Designing a minibinder against a phosphoribosyltransferase domain-containing protein

The target was a phosphoribosyltransferase domain-containing protein, and the sequence used may represent a single domain of it.

Target sequence: MTVEKRYLTADELLADSFRLANLILDAGFRPTHIVGIWRGGAPVGIAVQELLEYHGVRADHIAIRTASYTGIDRQEPEVRVYSLGYLIDTLEPTDRLLVIDDVFDSGRSIDAFLRELRARCRHNTPDTIRIATVYYKPARTKVPLKPDFYVHRTDEWLVFPHEIDGLSQEEIRRHKPDAALILREH

The binder was a 69-residue minibinder with three helices.

Starting sequence: SRRRDEDDLRRFERARRAFERAWARLSASSDDDFDDEDEADAEAFASAFARMARLVRRSPFLRRRVASQ

Modelled complex:
Amino acid sequence: MTVEKRYLTADELLADSFRLANLILDAGFRPTHIVGIWRGGAPVGIAVQELLEYHGVRADHIAIRTASYTGIDRQEPEVRVYSLGYLIDTLEPTDRLLVIDDVFDSGRSIDAFLRELRARCRHNTPDTIRIATVYYKPARTKVPLKPDFYVHRTDEWLVFPHEIDGLSQEEIRRHKPDAALILREH
Amino acid sequence: SRRRDEDDLRRFERARRAFERAWARLSASSDDDFDDEDEADAEAFASAFARMARLVRRSPFLRRRVASQ
């Protein structure tokens, strides 16, 4: 109920994504595949991949939508959209899958993704799957999952850099000057 | 040098603005229809954040700035 809004910046997101990558490195986890849950998980996954590669951990990186999936291209272009079919075709039991999102709250989208992945990969499902998010909201969790890695535990209402849903015109003008320019329709 | 740090910051800020604009456009679009404009915005979104991350990797000045976040 009494949840205050916390406005996050792109710089904070980048710093926290690097902190998340360091947690993964410190645990000794070396993913072979990174899946970013679209939308906020995509930039987090990119920053995590950059730091992991800097430290010699190379992983295939794909962005996945809950209704459809996005892929990646390492240098040119930066990211491509892929379906779950790519993962089904390439994953093996010895792979180590890292699933990344910006926030783990209800956990339903990650749970649905994992159930579909297991159902379609069957015996090819990776033996190791880890979940990493920048924020963890355990009070909101509705599934028997939790992130293996997280930077912050919170109950706050988070407003990511360009989220405008549920904000008043005044809040947008005060906290989102660039978005206010784009949304100047009415 | 101060000049190089200012150039690094300028490039970082440009990448940040590109990222924020692309994210705003993607957030305003319907998830039901992922069209060609959405794909272009997704590329801009990912490319801009990757540029921010790579600039931080190369610039001691930007690394200190990001670490303070």
């Amino acid at each position: 109920m009494t949840v205050e809004k916390r406005y996050l910046t792109a710089d904070e997101l980048l710093a926290d994504s690097f902190r998340l990558a360091n947690l993964i490195l410190d645990a000794g986890f070396r993913p072979t595949h990174i899946v970013g849950i679209w939308r906020g998980g995509a930039p987090v996954g990119i920053a995590v991949q950059e730091l992991l590669e800097y430290h010699g951990v190379r992983a295939d990186h794909i962005a996945i939508r809950t209704a459809s999936y996005t892929g990646i291209d390492r240098q040119e272009p930066e990211v491509r959209v892929y379906s779950l079919g790519y993962l089904i075709d390439t994953l093996e039991p010895t792979d180590r899958l890292l699933v990344i999102d910006d926030v783990f709250d209800s956990g339903r989208s990650i749970d649905a993704f994992l159930r579909e992945l297991r159902a379609r990969c069957r015996h090819n499902t990776p033996d190791t799957i880890r979940i990493a998010t920048v924020y963890y909201k355990p009070a909101r969790t509705k599934v028997p999952l939790k992130p293996d890695f997280y930077v912050h535990r919170t109950d706050e209402w988070l407003v990511f850099p360009h989220e405008i849903d549920g904000l008043s015109q005044e809040e947008i003008r005060r906290h989102k000057p660039d978005a206010a320019l784009i949304l100047r329709e009415h | 040098s101060r000049r190089r740090d200012e150039d690094d910051l300028r490039r970082f800020e440009r990448a940040r603005r590109a990222f924020e604009r692309a994210w705003a456009r993607l957030s305003a679009s319907s998830d039901d229809d992922f069209d060609d404009e959405d794909e272009a915005d997704a590329e801009a979104f990912a490319s801009a954040f990757a540029r921010m991350a790579r600039l931080v990797r190369r610039s001691p000045f930007l690394r200190r700035r990001v670490a303070s976040q």

The site was largely helical. Target Ala10, Leu13, Leu14, Ala15, Phe18, Pro43, Ile46 and Ala47 provided nonpolar surface, accompanied by charged residues including Asp11, Arg19, Arg39, Glu50, Arg65 and Asp178. Target loops contributed Trp38, Pro161 and His162.

All structures and effects on binding described here came from computation, not from experiments. Each candidate was made from the best design so far, called the template, and compared with it.

The first candidate combined the binder substitutions Glu20Tyr and Asp31Gln and ranked far worse than the starting design. Glu20, in helix 1, had made a backbone hydrogen bond with target His162 and lain near the like-charged Asp178. Asp31, in a loop, had formed a salt bridge with target Arg39 and a backbone hydrogen bond with Arg65. The model could not place the altered binder reliably, so the lost salt bridge and the bulky tyrosine both remained possible causes. Neither substitution was kept.

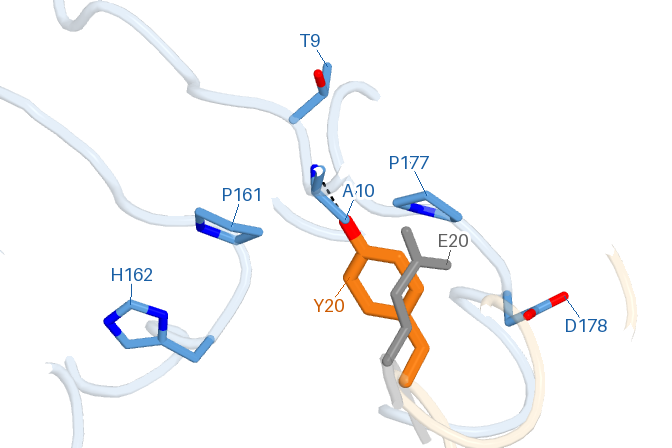
Glu20Tyr, with the old side chain in gray, the new one in orange, and nearby target residues, including Pro161, His162 and Asp178, in blue. Here and below, any dashes link polar atoms that lie close in one sampled model; the description keeps to bonds found in a majority of the models.

Ala67Leu, in helix 3, made the binder more likely to bind, by the model. Leucine kept the alanine's backbone hydrogen bond with target Arg19 and also rested against Ala15 and Phe18, suggesting that it covered nonpolar surface beyond a methyl group's reach. Elsewhere, binder Ala24, Ser27 and Val56 gained contact with target Ala179, Ile164 and Leu14, respectively, while binder Gln69 lost touch with target Asp11. This candidate became the template.

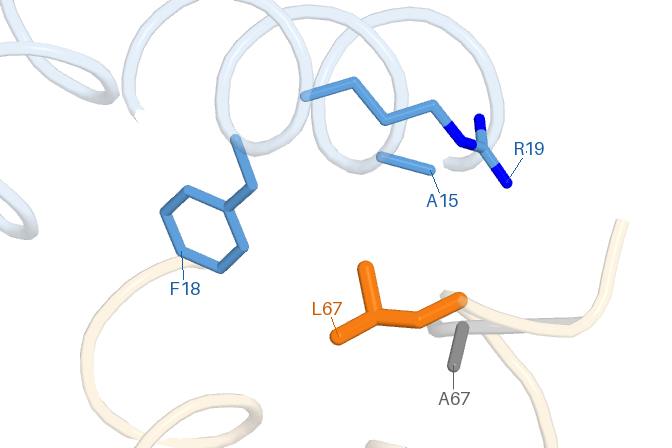
Ala67Leu beside target Ala15, Phe18 and Arg19.

With Trp23Asp and Gln69Asp, the design ranked far worse. In the template, Trp23 of helix 1 lay against target Arg39 and His162, and the terminal Gln69 made a backbone hydrogen bond with target Arg19. No dependable complex was predicted for the candidate. Exchanging a broad aromatic ring for a small, charged group plausibly removed important packing, though its effect could not be separated from the change at position 69. The template was unchanged.

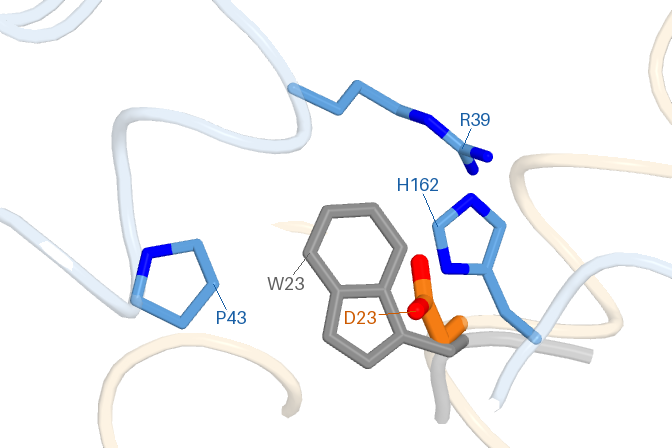
Trp23Asp with target Arg39, Pro43 and His162.

Phe49Trp and Ala50Leu, neighbors in helix 2, together ranked better. Phe49 had touched target Leu13, Leu14, Pro43 and Ala47. Tryptophan gave up Ala47, added Ala10 and Ile46, and formed a hydrogen bond to the backbone of Pro43, something an indole NH can do and a phenyl ring cannot. Leu50 settled against target Ile46 and Glu50, which alanine had only grazed. Binder Arg21 also gained a salt bridge with target Asp178, while binder Met52 and Ala53 lost some packing. Fuller coverage of the nonpolar patch probably helped, but neither substitution could be credited alone. Both were carried forward.

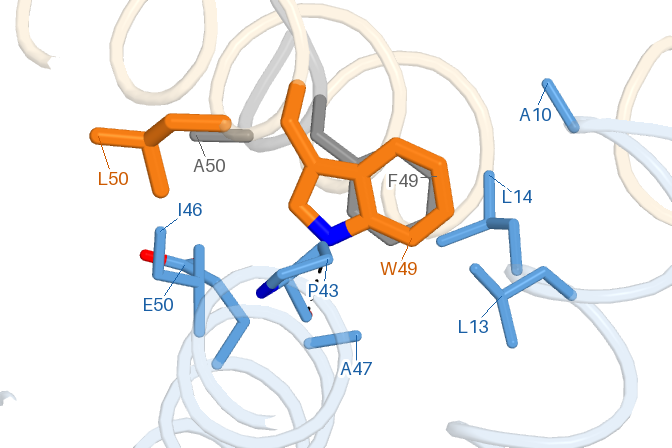
Phe49Trp and Ala50Leu among target residues including Leu13, Leu14, Pro43, Ile46 and Glu50.

Pairing Phe12Asn with Ser27Gln, both in helix 1, left the binder far less likely to bind, by the model. Phe12 had leaned on target Asp11 and Leu14, while Ser27 had touched target Ile164 and hydrogen-bonded to the backbone of His162. The candidate's position on the target was too uncertain to interpret. Glutamine may have been too long for the serine's place, or asparagine a poor stand-in for the ring. The pair was dropped.

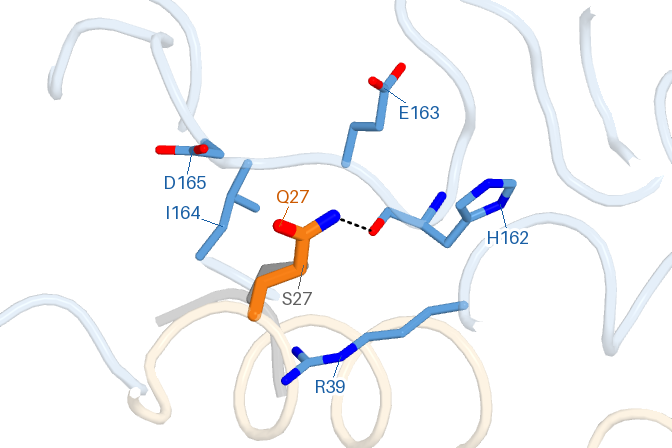
Ser27Gln near target Arg39 and the stretch from His162 to Asp165.

Ala42Ser, in helix 2, ranked about the same as the template. Serine made fuller contact with target Trp38, which alanine had just brushed, while the salt bridge between binder Arg21 and target Asp178 disappeared. Either small side chain seemed acceptable beside the tryptophan, and alanine stayed.

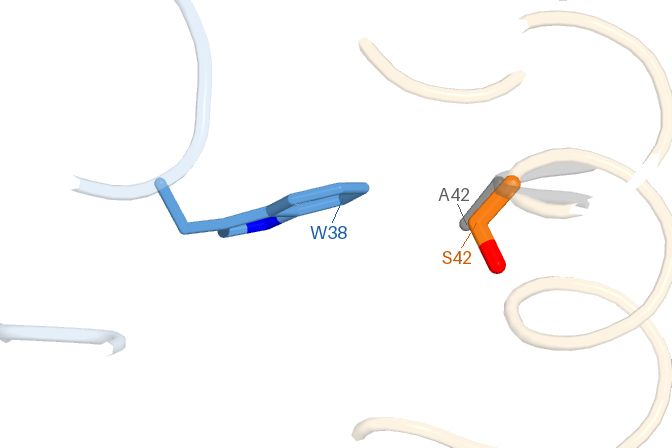
Ala42Ser next to target Trp38.

The candidate carrying Leu50Tyr and Arg54Met, in helix 2, ranked far worse. Tyrosine met target Ile46 and Glu50 as leucine had. Methionine still lay against target Glu50 but, being uncharged, could not replace the arginine's salt bridge. Nearby packing shifted too, with binder Ala53 losing target Phe18. The missing charge pair was a reasonable explanation, although the larger ring at position 50 could also have contributed. Neither change was adopted.

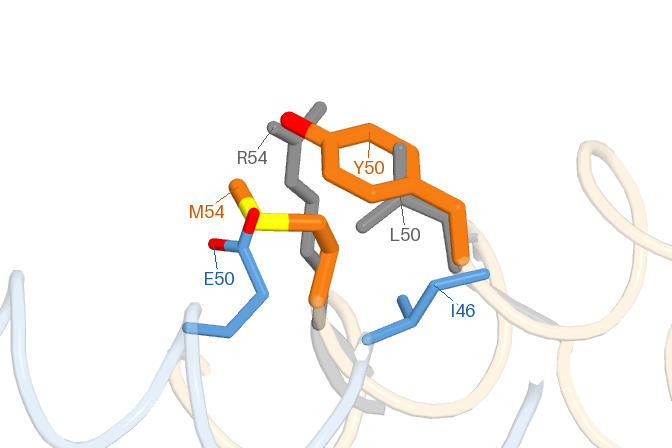
Leu50Tyr and Arg54Met with target Ile46 and Glu50.

By the model, Phe12His with Ala53Met was much less likely to bind. His12 hydrogen-bonded to target Asp11 but lost the phenylalanine's contact with Leu14, and the salt bridge from binder Arg16 to Asp11 vanished. In helix 2, Ala53 had touched only target Phe18, whereas methionine also reached Leu14, Ile46, Ala47 and Glu50. More contact did not mean a better design, perhaps because the long side chain crowded a close fit between helices. This candidate alone could not distinguish the two substitutions, and the template stood.

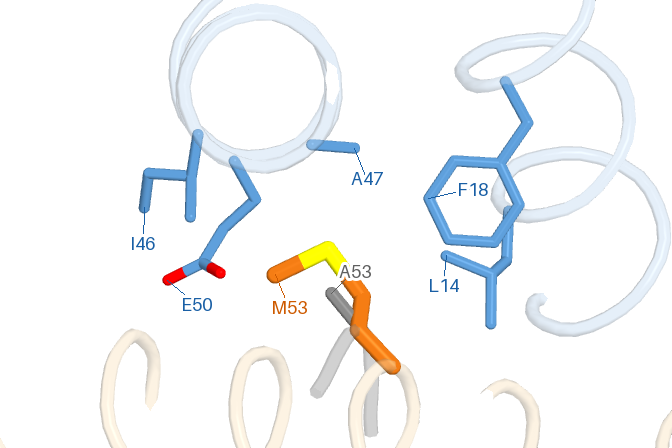
Ala53Met amid target Leu14, Phe18, Ile46, Ala47 and Glu50.

Arg16Gln together with Gln69Ala ranked far worse and was set aside. Arg16, in helix 1, had formed a salt bridge with target Asp11, and Gln69 a backbone hydrogen bond with target Arg19. The model found no convincing bound arrangement afterward. Since a backbone bond generally depends less on side-chain identity, the lost charge at position 16 was the likelier cause, though it was not tested alone.

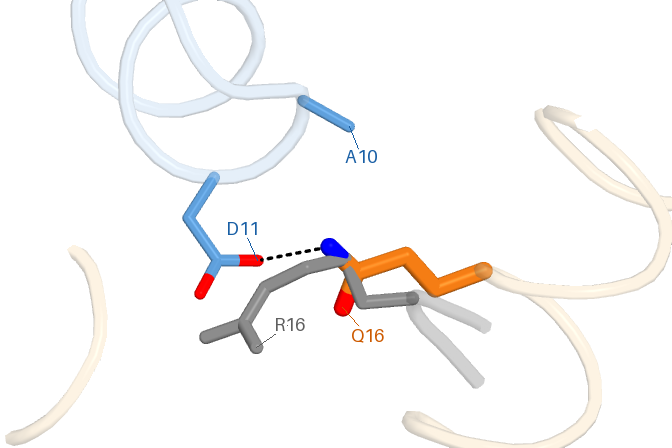
Arg16Gln beside target Ala10 and Asp11.

Glu20Leu, in helix 1, ranked better. Glutamate had held a negative charge close to target Asp178, whereas leucine lay against target Pro161. The gain came even though binder Arg21 lost its salt bridge with Asp178 and binder Trp23 lost contact with target Arg39. Relief of repulsion combined with nonpolar packing probably accounted for it. Tyrosine had removed the same charge in a much poorer candidate, but it had a different shape and came with Asp31Gln. Leu20 entered the template.

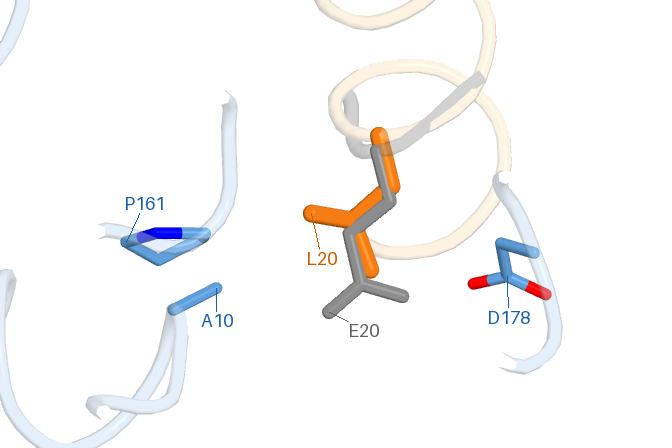
Glu20Leu with target Ala10, Pro161 and Asp178.

Introducing Ala42Leu and Ala46Arg into helix 2 made binding far less likely, by the model. Leu42 contacted target Trp38 as alanine had, and Arg46 pressed against target Ile46, which Ala46 had scarcely reached. No contact was lost, so the contacts did not explain the result. Extra bulk, or a charge against nonpolar surface, may have been costly. Both alanines were retained.

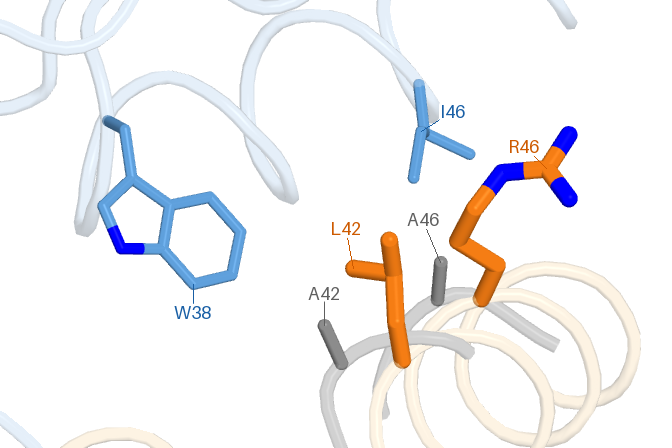
Ala42Leu and Ala46Arg alongside target Trp38 and Ile46.

Glu43Arg, also in helix 2, left the ranking essentially unchanged. Neither side chain had a lasting contact with the target, which probably explained why reversing the charge mattered so little, despite some shifts in packing at binder Trp23 and Phe45. The substitution was not carried forward.

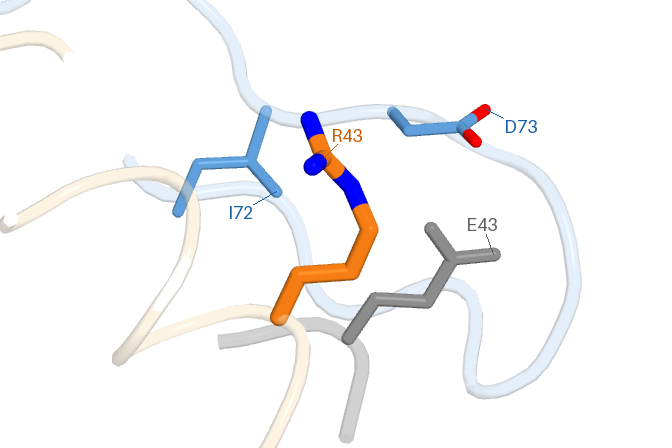
Glu43Arg shown with target Ile72 and Asp73.

With Val66Ile in helix 3, the binder was about as likely to bind as before, by the model. Both branched side chains rested against target Asp11, and the extra carbon found no new partner. The template kept valine.

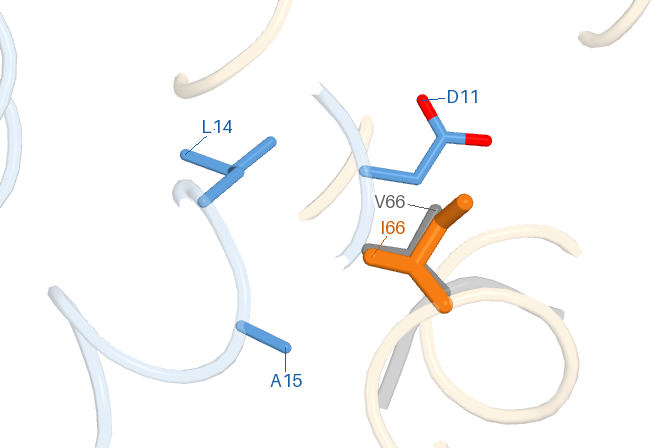
Val66Ile near target Asp11, Leu14 and Ala15.

The combination of Ala28Thr and Leu50His ranked worse. Position 28, in helix 1, made no persistent target contact with either residue, while histidine at position 50 touched target Ile46 as leucine had. A polar ring was plausibly a poorer partner for isoleucine, although an indirect effect of threonine, which favors helices less than alanine, could not be excluded. Neither was kept.

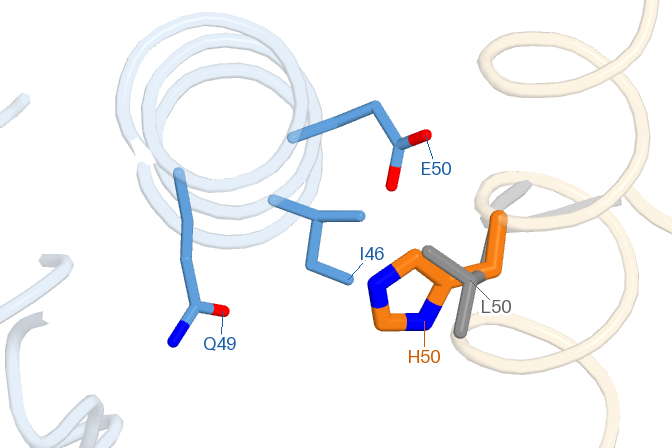
Leu50His with target Ile46, Gln49 and Glu50.

Phe12His on its own ranked about level with the template and was not adopted. Histidine traded the phenylalanine's packing against target Asp11 and Leu14 for a hydrogen bond to Asp11, apparently an even exchange. This pointed to Ala53Met as the main liability in their earlier pairing, with the caveat that the template had since acquired Leu20.

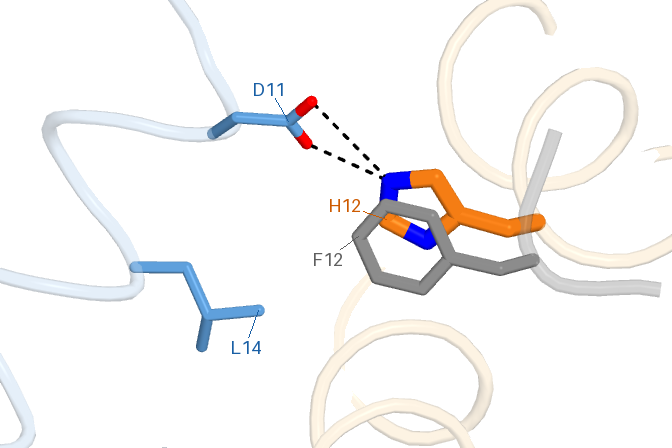
Phe12His beside target Asp11 and Leu14.

The best design overall carried Glu20Leu, Phe49Trp, Ala50Leu and Ala67Leu. It ranked far better than the starting design, and its interface was predicted with confidence.

Final sequence: SRRRDEDDLRRFERARRAFLRAWARLSASSDDDFDDEDEADAEAFASAWLRMARLVRRSPFLRRRVLSQ

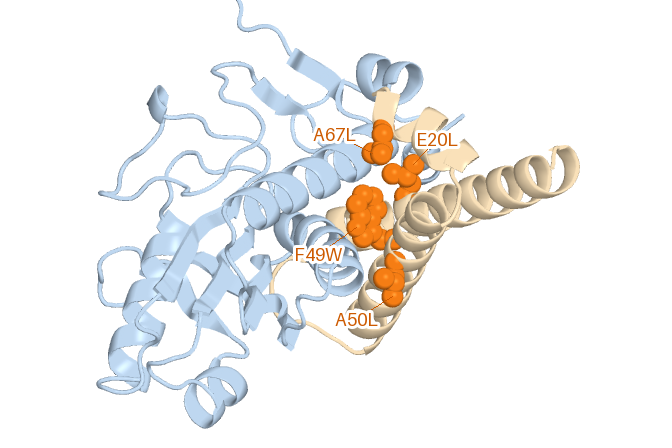
The whole final complex, with the target in pale blue, the binder in pale orange, and side chains that differ from the start as orange spheres.

For this target, the predictions favored well-fitted nonpolar packing supported by complementary charges. They preferred leucine at binder position 20 against target Pro161, leucine at 67 against target Ala15 and Phe18, and the binder pair Trp49 and Leu50 over target Leu13, Leu14, Pro43 and Ile46. Binder Trp23 lay against target Leu13, Pro161 and His162, while binder Arg16 and Arg54 paired with target Asp11 and Glu50, although evidence for keeping these came only from double substitutions. Binder Phe19, Leu26, Phe34, Phe45, Val56 and Arg57 also carried the modelled interface but were never varied. There was latitude for phenylalanine or histidine at binder position 12, alanine or serine at 42, either charge at 43, and valine or isoleucine at 66. The predictions disfavored glutamate at 20, near target Asp178. Less certainly, because the changes came in pairs, they also argued against bulky side chains at 42, 46 and 53, tyrosine or histidine at 50, and replacing Ser27 or Asp31 with glutamine.